User: The target is the BofC protein from Aeribacillus, or possibly one domain of it, and the binder is a 67-residue minibinder.

Target sequence: MILAFCHFHPEASFANANHHSSTVEVILRRVYLDGEVSEEVKTEHHHSIADVIAKYQDWQVVRQDGDEIVFQKQIDDLSPLLKTNGFFGIMEDGTLSIFNGKPDADNEVIQSFFQIDIKKLESYRHLQLKRGIPVKNKENYLNVINTFKAYSADEFK

Starting binder: MEEEDTVELRFTTPVTVKDKNGKFEIVDFEYTYIKPASEELDEKKVLKLKKKELKEFKKKIKKEYSQ

In silico complex, binder last:
């Protein structure tokens, strides 16, 4: 049962539906594995709010305020920019990071993880990070992070 | 008569910045891409915008921290 009112009609469509020809702002929030959040903001023209919610039934409703509904979906993959030009590298202070391009002082850091204890790091591993490890896909991203987590300075002595 | 509908895409991504003490901080970087609803999303255009905006964001942060 329902949420209804419209009792001067059959109860067919009343289930807590907003029965008016109106608009609502819909935000489609995608949360990517690398921490990027994208929000697609669109206006839905509707006969009822329930119809809008049903349209996005594969999404989770995370906020609903009068004129706005936020739908969210977890994306089990990396964001596009990270896959296009991301390279793992090491900052001067030892922080494992992803650079926008090969690691050097002129390229922007896109994401940072943790400081590496350089004294623990074999020369081959250090050279690998100085050259840059391309971000290719989800598996490679997770594998690099896990590999270098063993050398973390701050949390894993 | 209604104007052409637009689609607004808002992005938030964590980025690393260096504060005035040389310590690295993770902050949220936000940017917005707006297109006509009738056009398909061109991911290359979005990525080009992100790169431009990130560069400007980092300049702003560097200027603010360097005094």

What site does the binder occupy?

Advisor: All structures and binding effects described here are computed, not measured in a laboratory. The binder's first strand runs alongside the target strand around Gly35 to Val41, joined to it by backbone hydrogen bonds. Binder Thr16 and Phe24 reach a patch around target Met91, and the binder's helix rests against target Leu81.

User: Each trial is compared with the baseline, the best design so far. What happens with binder Leu9 to Lys and Pro14 to Leu?

Advisor: The design is much less likely to bind, by the model, so the baseline stays. Leu9 lies against target Glu40 and Pro14 against target Gly35, whereas the variant cannot be placed reliably. Adding a charge or losing proline's rigidity may unsettle the strand, but the effects are not separated.

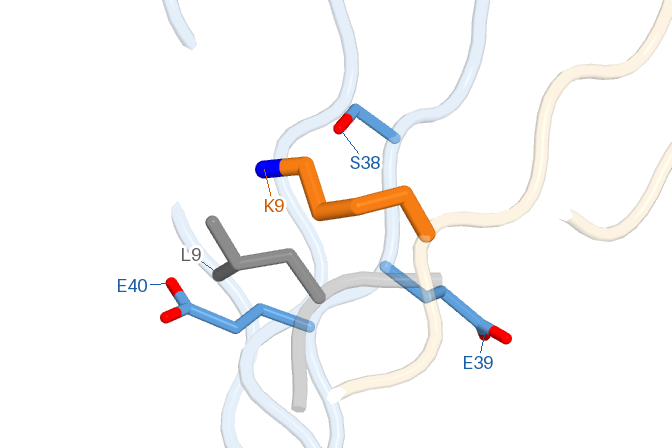
Binder Leu9 to Lys, with the old side chain gray, the new one orange, and target Ser38, Glu39 and Glu40 blue. These views use one predicted model apiece and draw its polar contacts as dashes; some don't hold up in repeat predictions, and the text doesn't count them.

User: What about Thr12 to Ile with Thr16 to Ser?

Advisor: This pair is expected to enhance affinity and enters the baseline. Position 12 keeps its backbone hydrogen bond to target Val37. The smaller Ser16 gives up threonine's contacts with target Met91, Val109 and Ser112, while binder Phe11 gains contact with target Leu81. These contacts do not readily explain the gain.

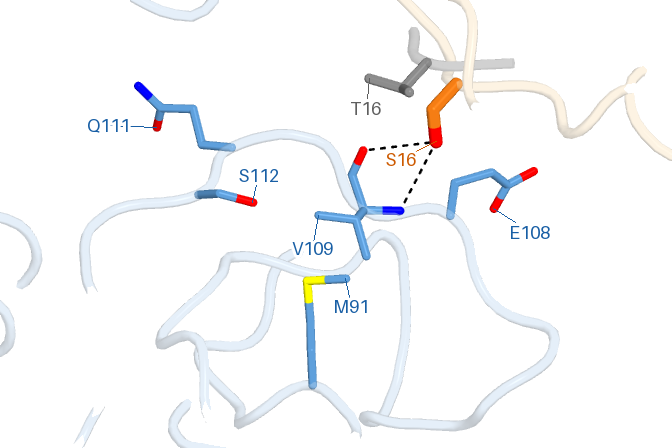
Binder Thr16 to Ser, near target Met91, Val109 and Ser112.

User: And Glu8 to Gly with Pro14 to Asn?

Advisor: A much weaker binder is expected, and neither replacement is kept. Glu8 pairs its backbone with target Val41, and Pro14 meets target Gly35. The variant has no dependable placement, perhaps because both replacements make the pairing strand more flexible.

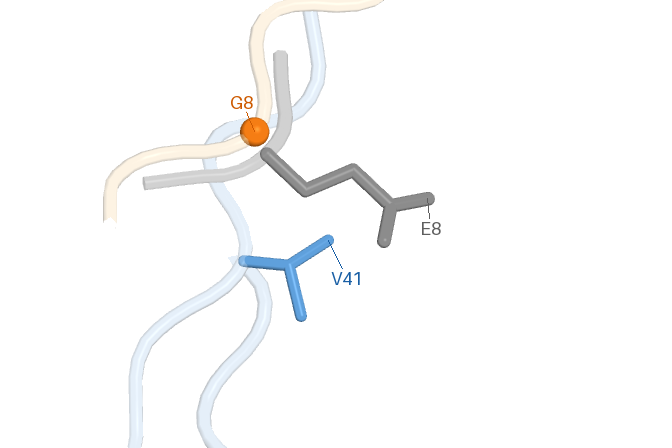
Binder Glu8 to Gly, overlaid on the earlier pose beside target Val41.

User: In the helix, what do Glu43 to Arg and Lys58 to Gln do?

Advisor: They are expected to reduce affinity, so both are dropped. Glu43 touches target Leu81, and arginine adds hydrogen bonds to target Thr84 and the Pro80 backbone. However, Gln58 loses lysine's salt bridge to target Glu108. Either replacement could be responsible, since extra contacts need not be favorable overall.

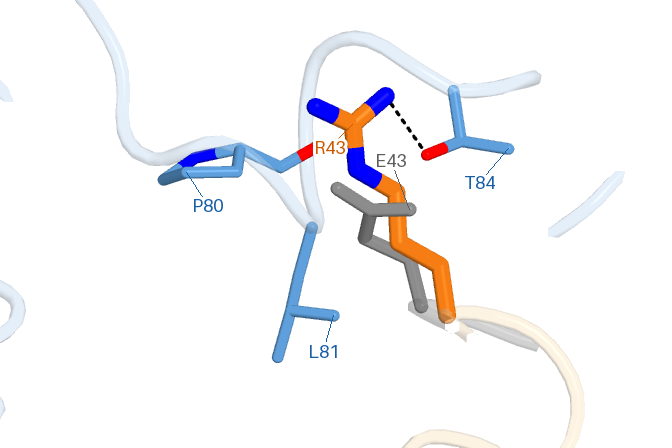
Binder Glu43 to Arg near target Pro80, Leu81 and Thr84, with the old binder overlaid on the new pose.

User: How do Ile12 to Val and Leu47 to Tyr fare?

Advisor: By the model, binding becomes much less likely, and the baseline stands. Ile12 pairs with target Val37, while Leu47 sits against target Leu81 and Thr84. No convincing complex emerges for the variant. Tyrosine may be too bulky there, though this trial does not isolate it.

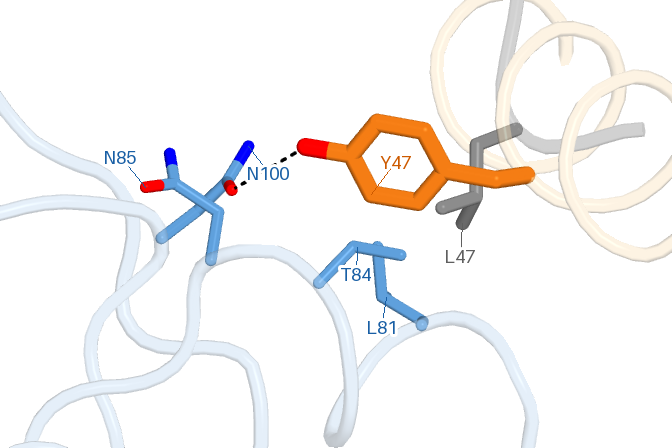
Binder Leu47 to Tyr, among target Leu81, Thr84, Asn85 and Asn100.

User: What comes of Asp5 to Glu and Lys50 to Gln?

Advisor: This is expected to be a much stronger binder, and it becomes the baseline. Neither old residue holds a steady target contact in the preceding baseline. The longer Glu5 reaches from its loop to target Thr43 and hydrogen bonds with target His45, while Gln50 hydrogen bonds with target Glu36. The binder shifts: its Thr13 also bonds to that glutamate, and its Phe11, Glu43 and Val46 leave target Leu81.

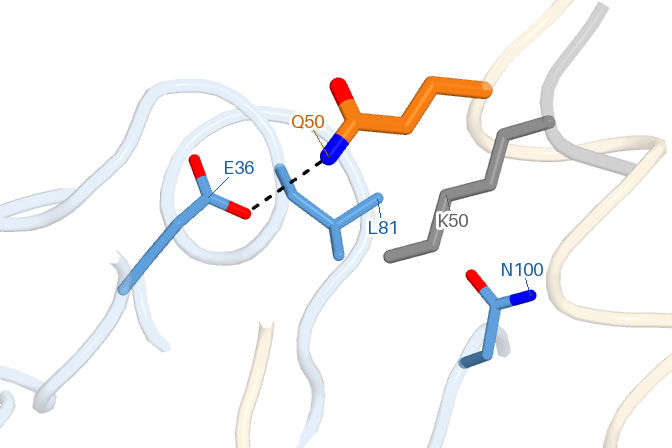
Binder Lys50 to Gln, with target Glu36, Leu81 and Asn100.

User: What about Arg10 to Lys and Phe11 to Ala?

Advisor: They are expected to reduce affinity sharply and are discarded. Arg10 makes a backbone hydrogen bond and a salt bridge with target Glu39, and Phe11 lies against target Ser38. The variant's position is uncertain. Lysine preserves the charge while alanine removes a whole ring, making position 11 a plausible suspect.

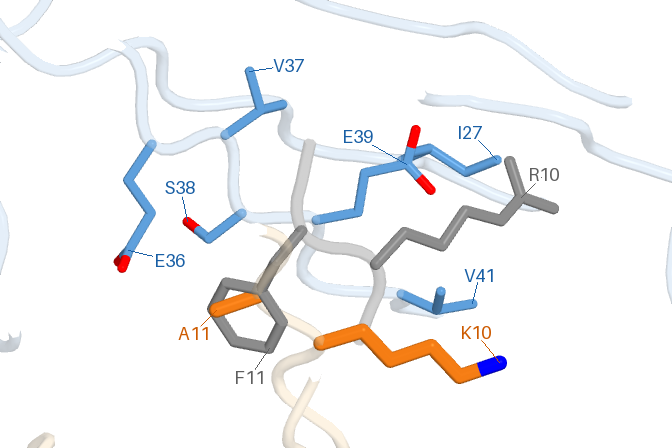
Binder Arg10 to Lys and Phe11 to Ala, near target Ser38, Glu39 and Val41.

User: And Phe11 to Ser alone?

Advisor: The design is far less likely to bind, by the model, so Phe11 stays. Without the ring against target Ser38, no reliable arrangement is found. This suggests that a large nonpolar side chain here supports the interface, the binder's own fold, or both.

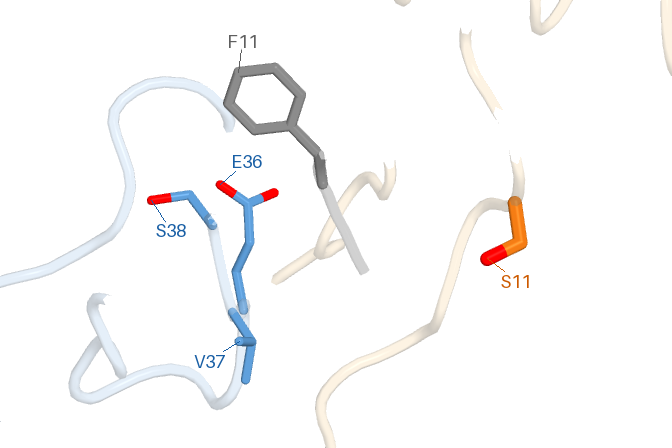
Binder Phe11 to Ser, overlaid on the earlier pose beside target Glu36, Val37 and Ser38.

User: What happens with Arg10 to Pro and Ile12 to Gln?

Advisor: The variant is expected to be a far weaker binder and is set aside. The old residues pair with the backbones of target Glu39 and Val37, but the new contacts cannot be assigned. Proline lacks both a backbone amide hydrogen and arginine's charge, so it could disrupt strand pairing as well as the salt bridge. Gln12 may also contribute.

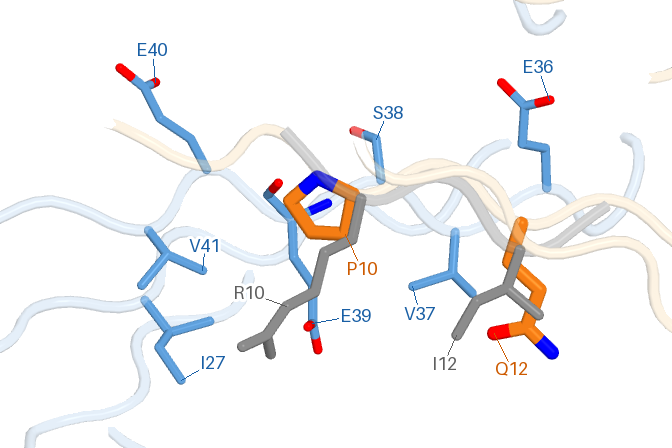
Binder Arg10 to Pro and Ile12 to Gln, overlaid on the earlier pose along target Glu36 to Val41.

User: What if Gln50 goes back to Lys?

Advisor: That is expected to reduce affinity greatly, so Gln50 remains. The hydrogen bond to target Glu36 disappears, and lysine bonds to the backbone of target Ile110 instead. As the binder shifts, its Glu5 loses target His45 and its Thr13 loses the bond to target Glu36. A positive charge might seem the natural partner for glutamate, but the neutral amide appears to support a better overall arrangement.

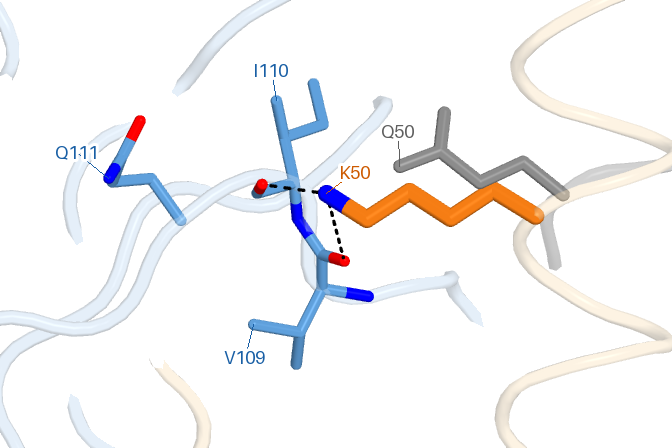
Binder Gln50 to Lys near target Val109, Ile110 and Gln111, with the old binder overlaid on the new pose.

User: How does Ser16 to Gln fare?

Advisor: Binding is much less likely, by the model, and serine is retained. In the current baseline, Ser16 pairs with the backbone of target Ile110 and hydrogen bonds to that of target Ser112. Glutamine pairs with target Val109 instead, and binder Gln50 loses its bond to target Glu36. The longer side chain may pull the strand out of alignment.

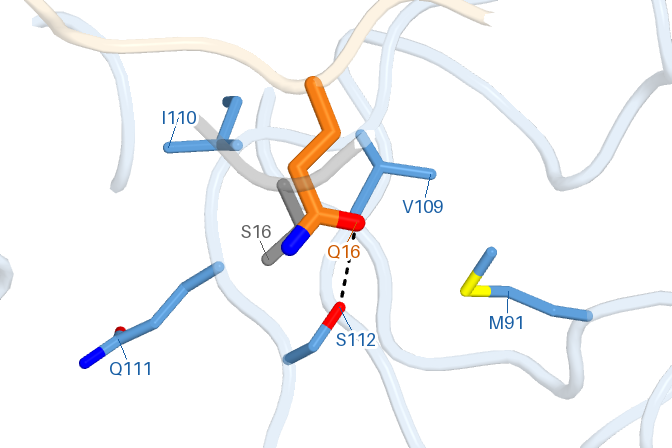
Binder Ser16 to Gln, beside target Met91 and Val109 to Ser112.

User: And Ser16 to Phe with Lys58 to Glu?

Advisor: A much weaker binder is expected, leaving the baseline unchanged. Ser16 and Lys58 bond to the backbones of target Ile110 and Val109 respectively, while the variant finds no trustworthy fit. The ring might crowd the strand, or the new glutamate might repel target Glu108.

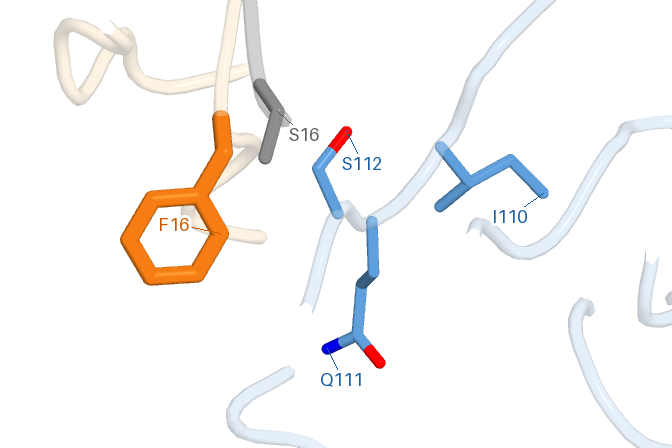
Binder Ser16 to Phe, overlaid on the earlier pose beside target Ile110, Gln111 and Ser112.

User: What do Glu5 to His and Phe24 to Ile do?

Advisor: Together they are expected to reduce affinity substantially, and neither is kept. His5 loses glutamate's hold on target Thr43 and His45. On the binder's second strand, Phe24 spans target Met91, Thr95 and Ser112, whereas isoleucine only grazes Ser112. The binder also shifts, breaking the bond from its Gln50 to target Glu36. Either replacement could drive this.

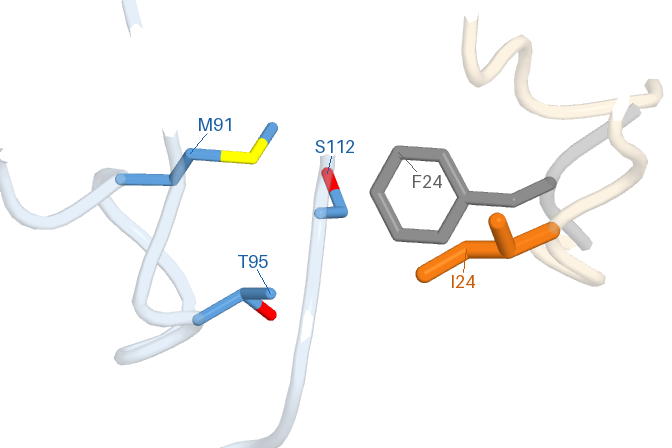
Binder Phe24 to Ile, facing target Met91, Thr95 and Ser112.

User: What about Lys55 to Arg and Lys58 to Gly?

Advisor: The design is about as likely to bind, by the model, so the baseline holds. Lys55 only brushes target Glu108, while arginine bonds to the backbone of target Asn100. Gly58 gives up lysine's bond to target Val109. Gains and losses along the helix may cancel.

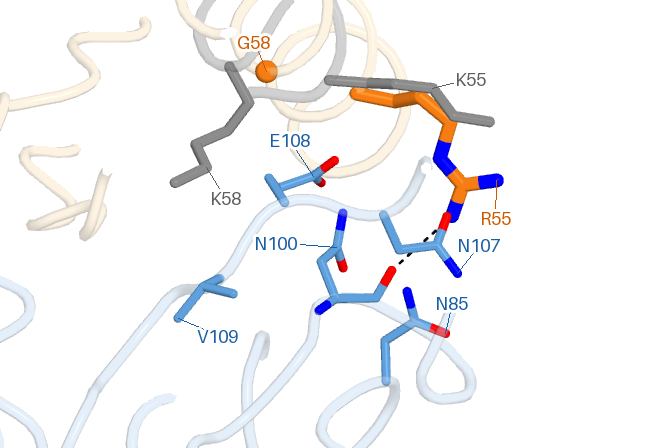
Binder Lys55 to Arg and Lys58 to Gly, near target Asn100, Glu108 and Val109.

User: And Lys58 to Leu alone?

Advisor: This replacement is expected to enhance affinity and joins the baseline. Leucine trades the hydrogen bond to target Val109 for close contact with target Asn100 and Glu108. Binder Gln50 also gains contact with target Leu81, and binder Lys51 with target Thr84. Even polar residues offer carbon surfaces, and leucine may seat the helix better against them.

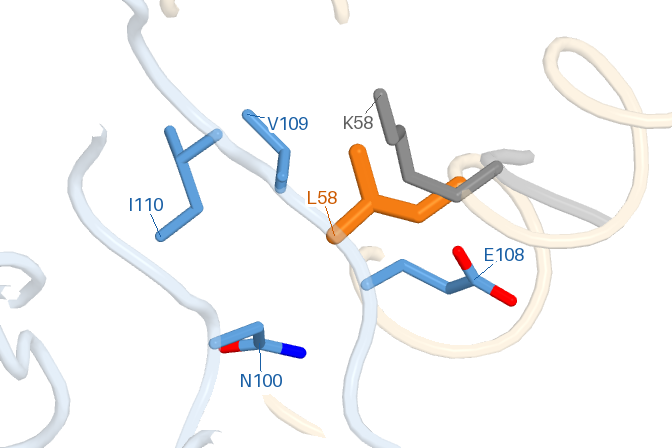
Binder Lys58 to Leu, with target Asn100, Glu108, Val109 and Ile110.

User: What does Leu54 to Phe do?

Advisor: It makes the design much less likely to bind, by the model, so Leu54 stays. Leucine fits against target Leu81 and Asn100, and with phenylalanine the complex is poorly defined. Both are nonpolar, which points to size or shape as the likely problem.

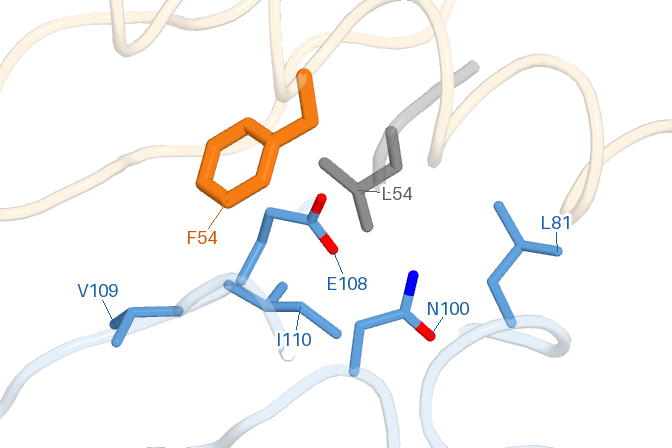
Binder Leu54 to Phe, among target Leu81, Asn100 and Glu108 to Ile110.

User: And Leu9 to Gln together with Leu54 to Phe?

Advisor: Again a far weaker binder is expected, and both are dropped. Leu9 touches target Glu40 and Leu54 touches target Leu81 and Asn100, but the variant cannot be positioned with confidence. Phe54 alone has a similar effect, so this says little about Gln9.

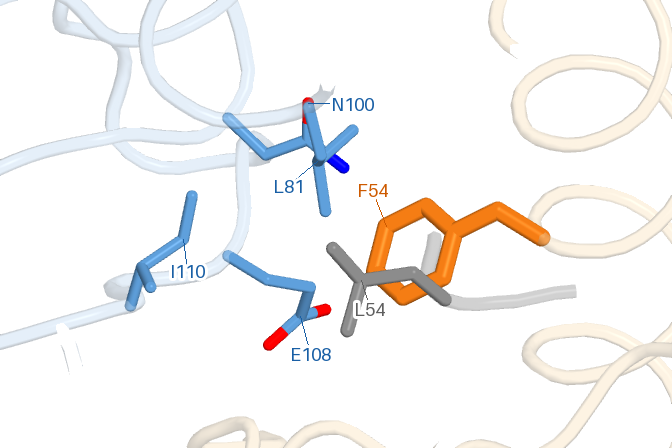
Binder Leu54 to Phe, near target Leu81, Asn100, Glu108 and Ile110.

User: What happens with Ile12 to Thr and Val15 to Thr?

Advisor: Affinity is expected to stay about the same, and the baseline is kept. Position 12 still pairs with target Val37, and position 15 still touches target Ile110. Threonine branches close to the backbone, as isoleucine and valine do, which probably preserves the strand.

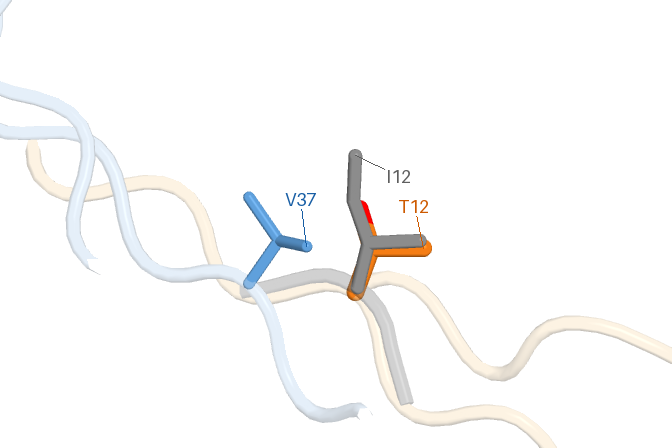
Binder Ile12 to Thr, beside target Val37.

User: Which design is best overall?

Advisor: It carries Asp5 to Glu, Thr12 to Ile, Thr16 to Ser, Lys50 to Gln and Lys58 to Leu. It is expected to be a much stronger binder than the start, with a confidently predicted interface.

Final binder: MEEEETVELRFITPVSVKDKNGKFEIVDFEYTYIKPASEELDEKKVLKLQKKELKEFLKKIKKEYSQ

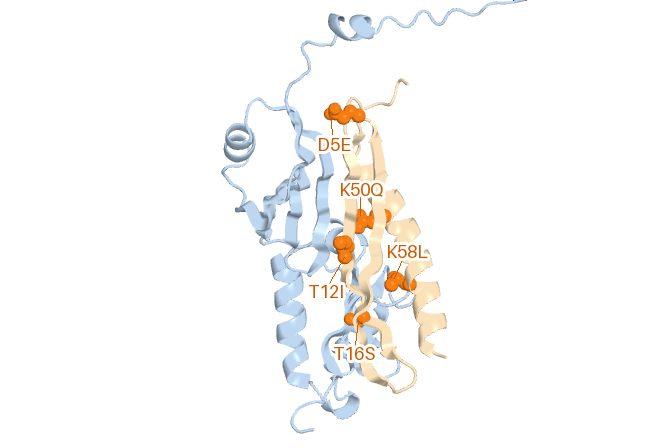
The whole final complex, with the target pale blue, the binder pale orange, and side chains that differ from the start as orange spheres.

User: What does this target want from a binder?

Advisor: The predictions favor a strand whose positions 8, 10 and 12 pair with target Val41, Glu39 and Val37. Along that binder strand, they favor bulky Phe11 and small Ser16, and tolerate threonine at 12 and 15. The best design also sets Glu5 against target His45, Arg10 against target Glu39 and Phe24 against target Met91, though no trial isolates these.

On the binder's helix, they favor neutral Gln50 facing target Glu36, and leucines at 54 and 58 against the target's Leu81, Asn100 and Glu108 surface. They argue against serine at 11, glutamine at 16, lysine at 50 and phenylalanine at 54. From paired replacements, and so less certainly, they also disfavor glycine or proline in the middle of the pairing strand.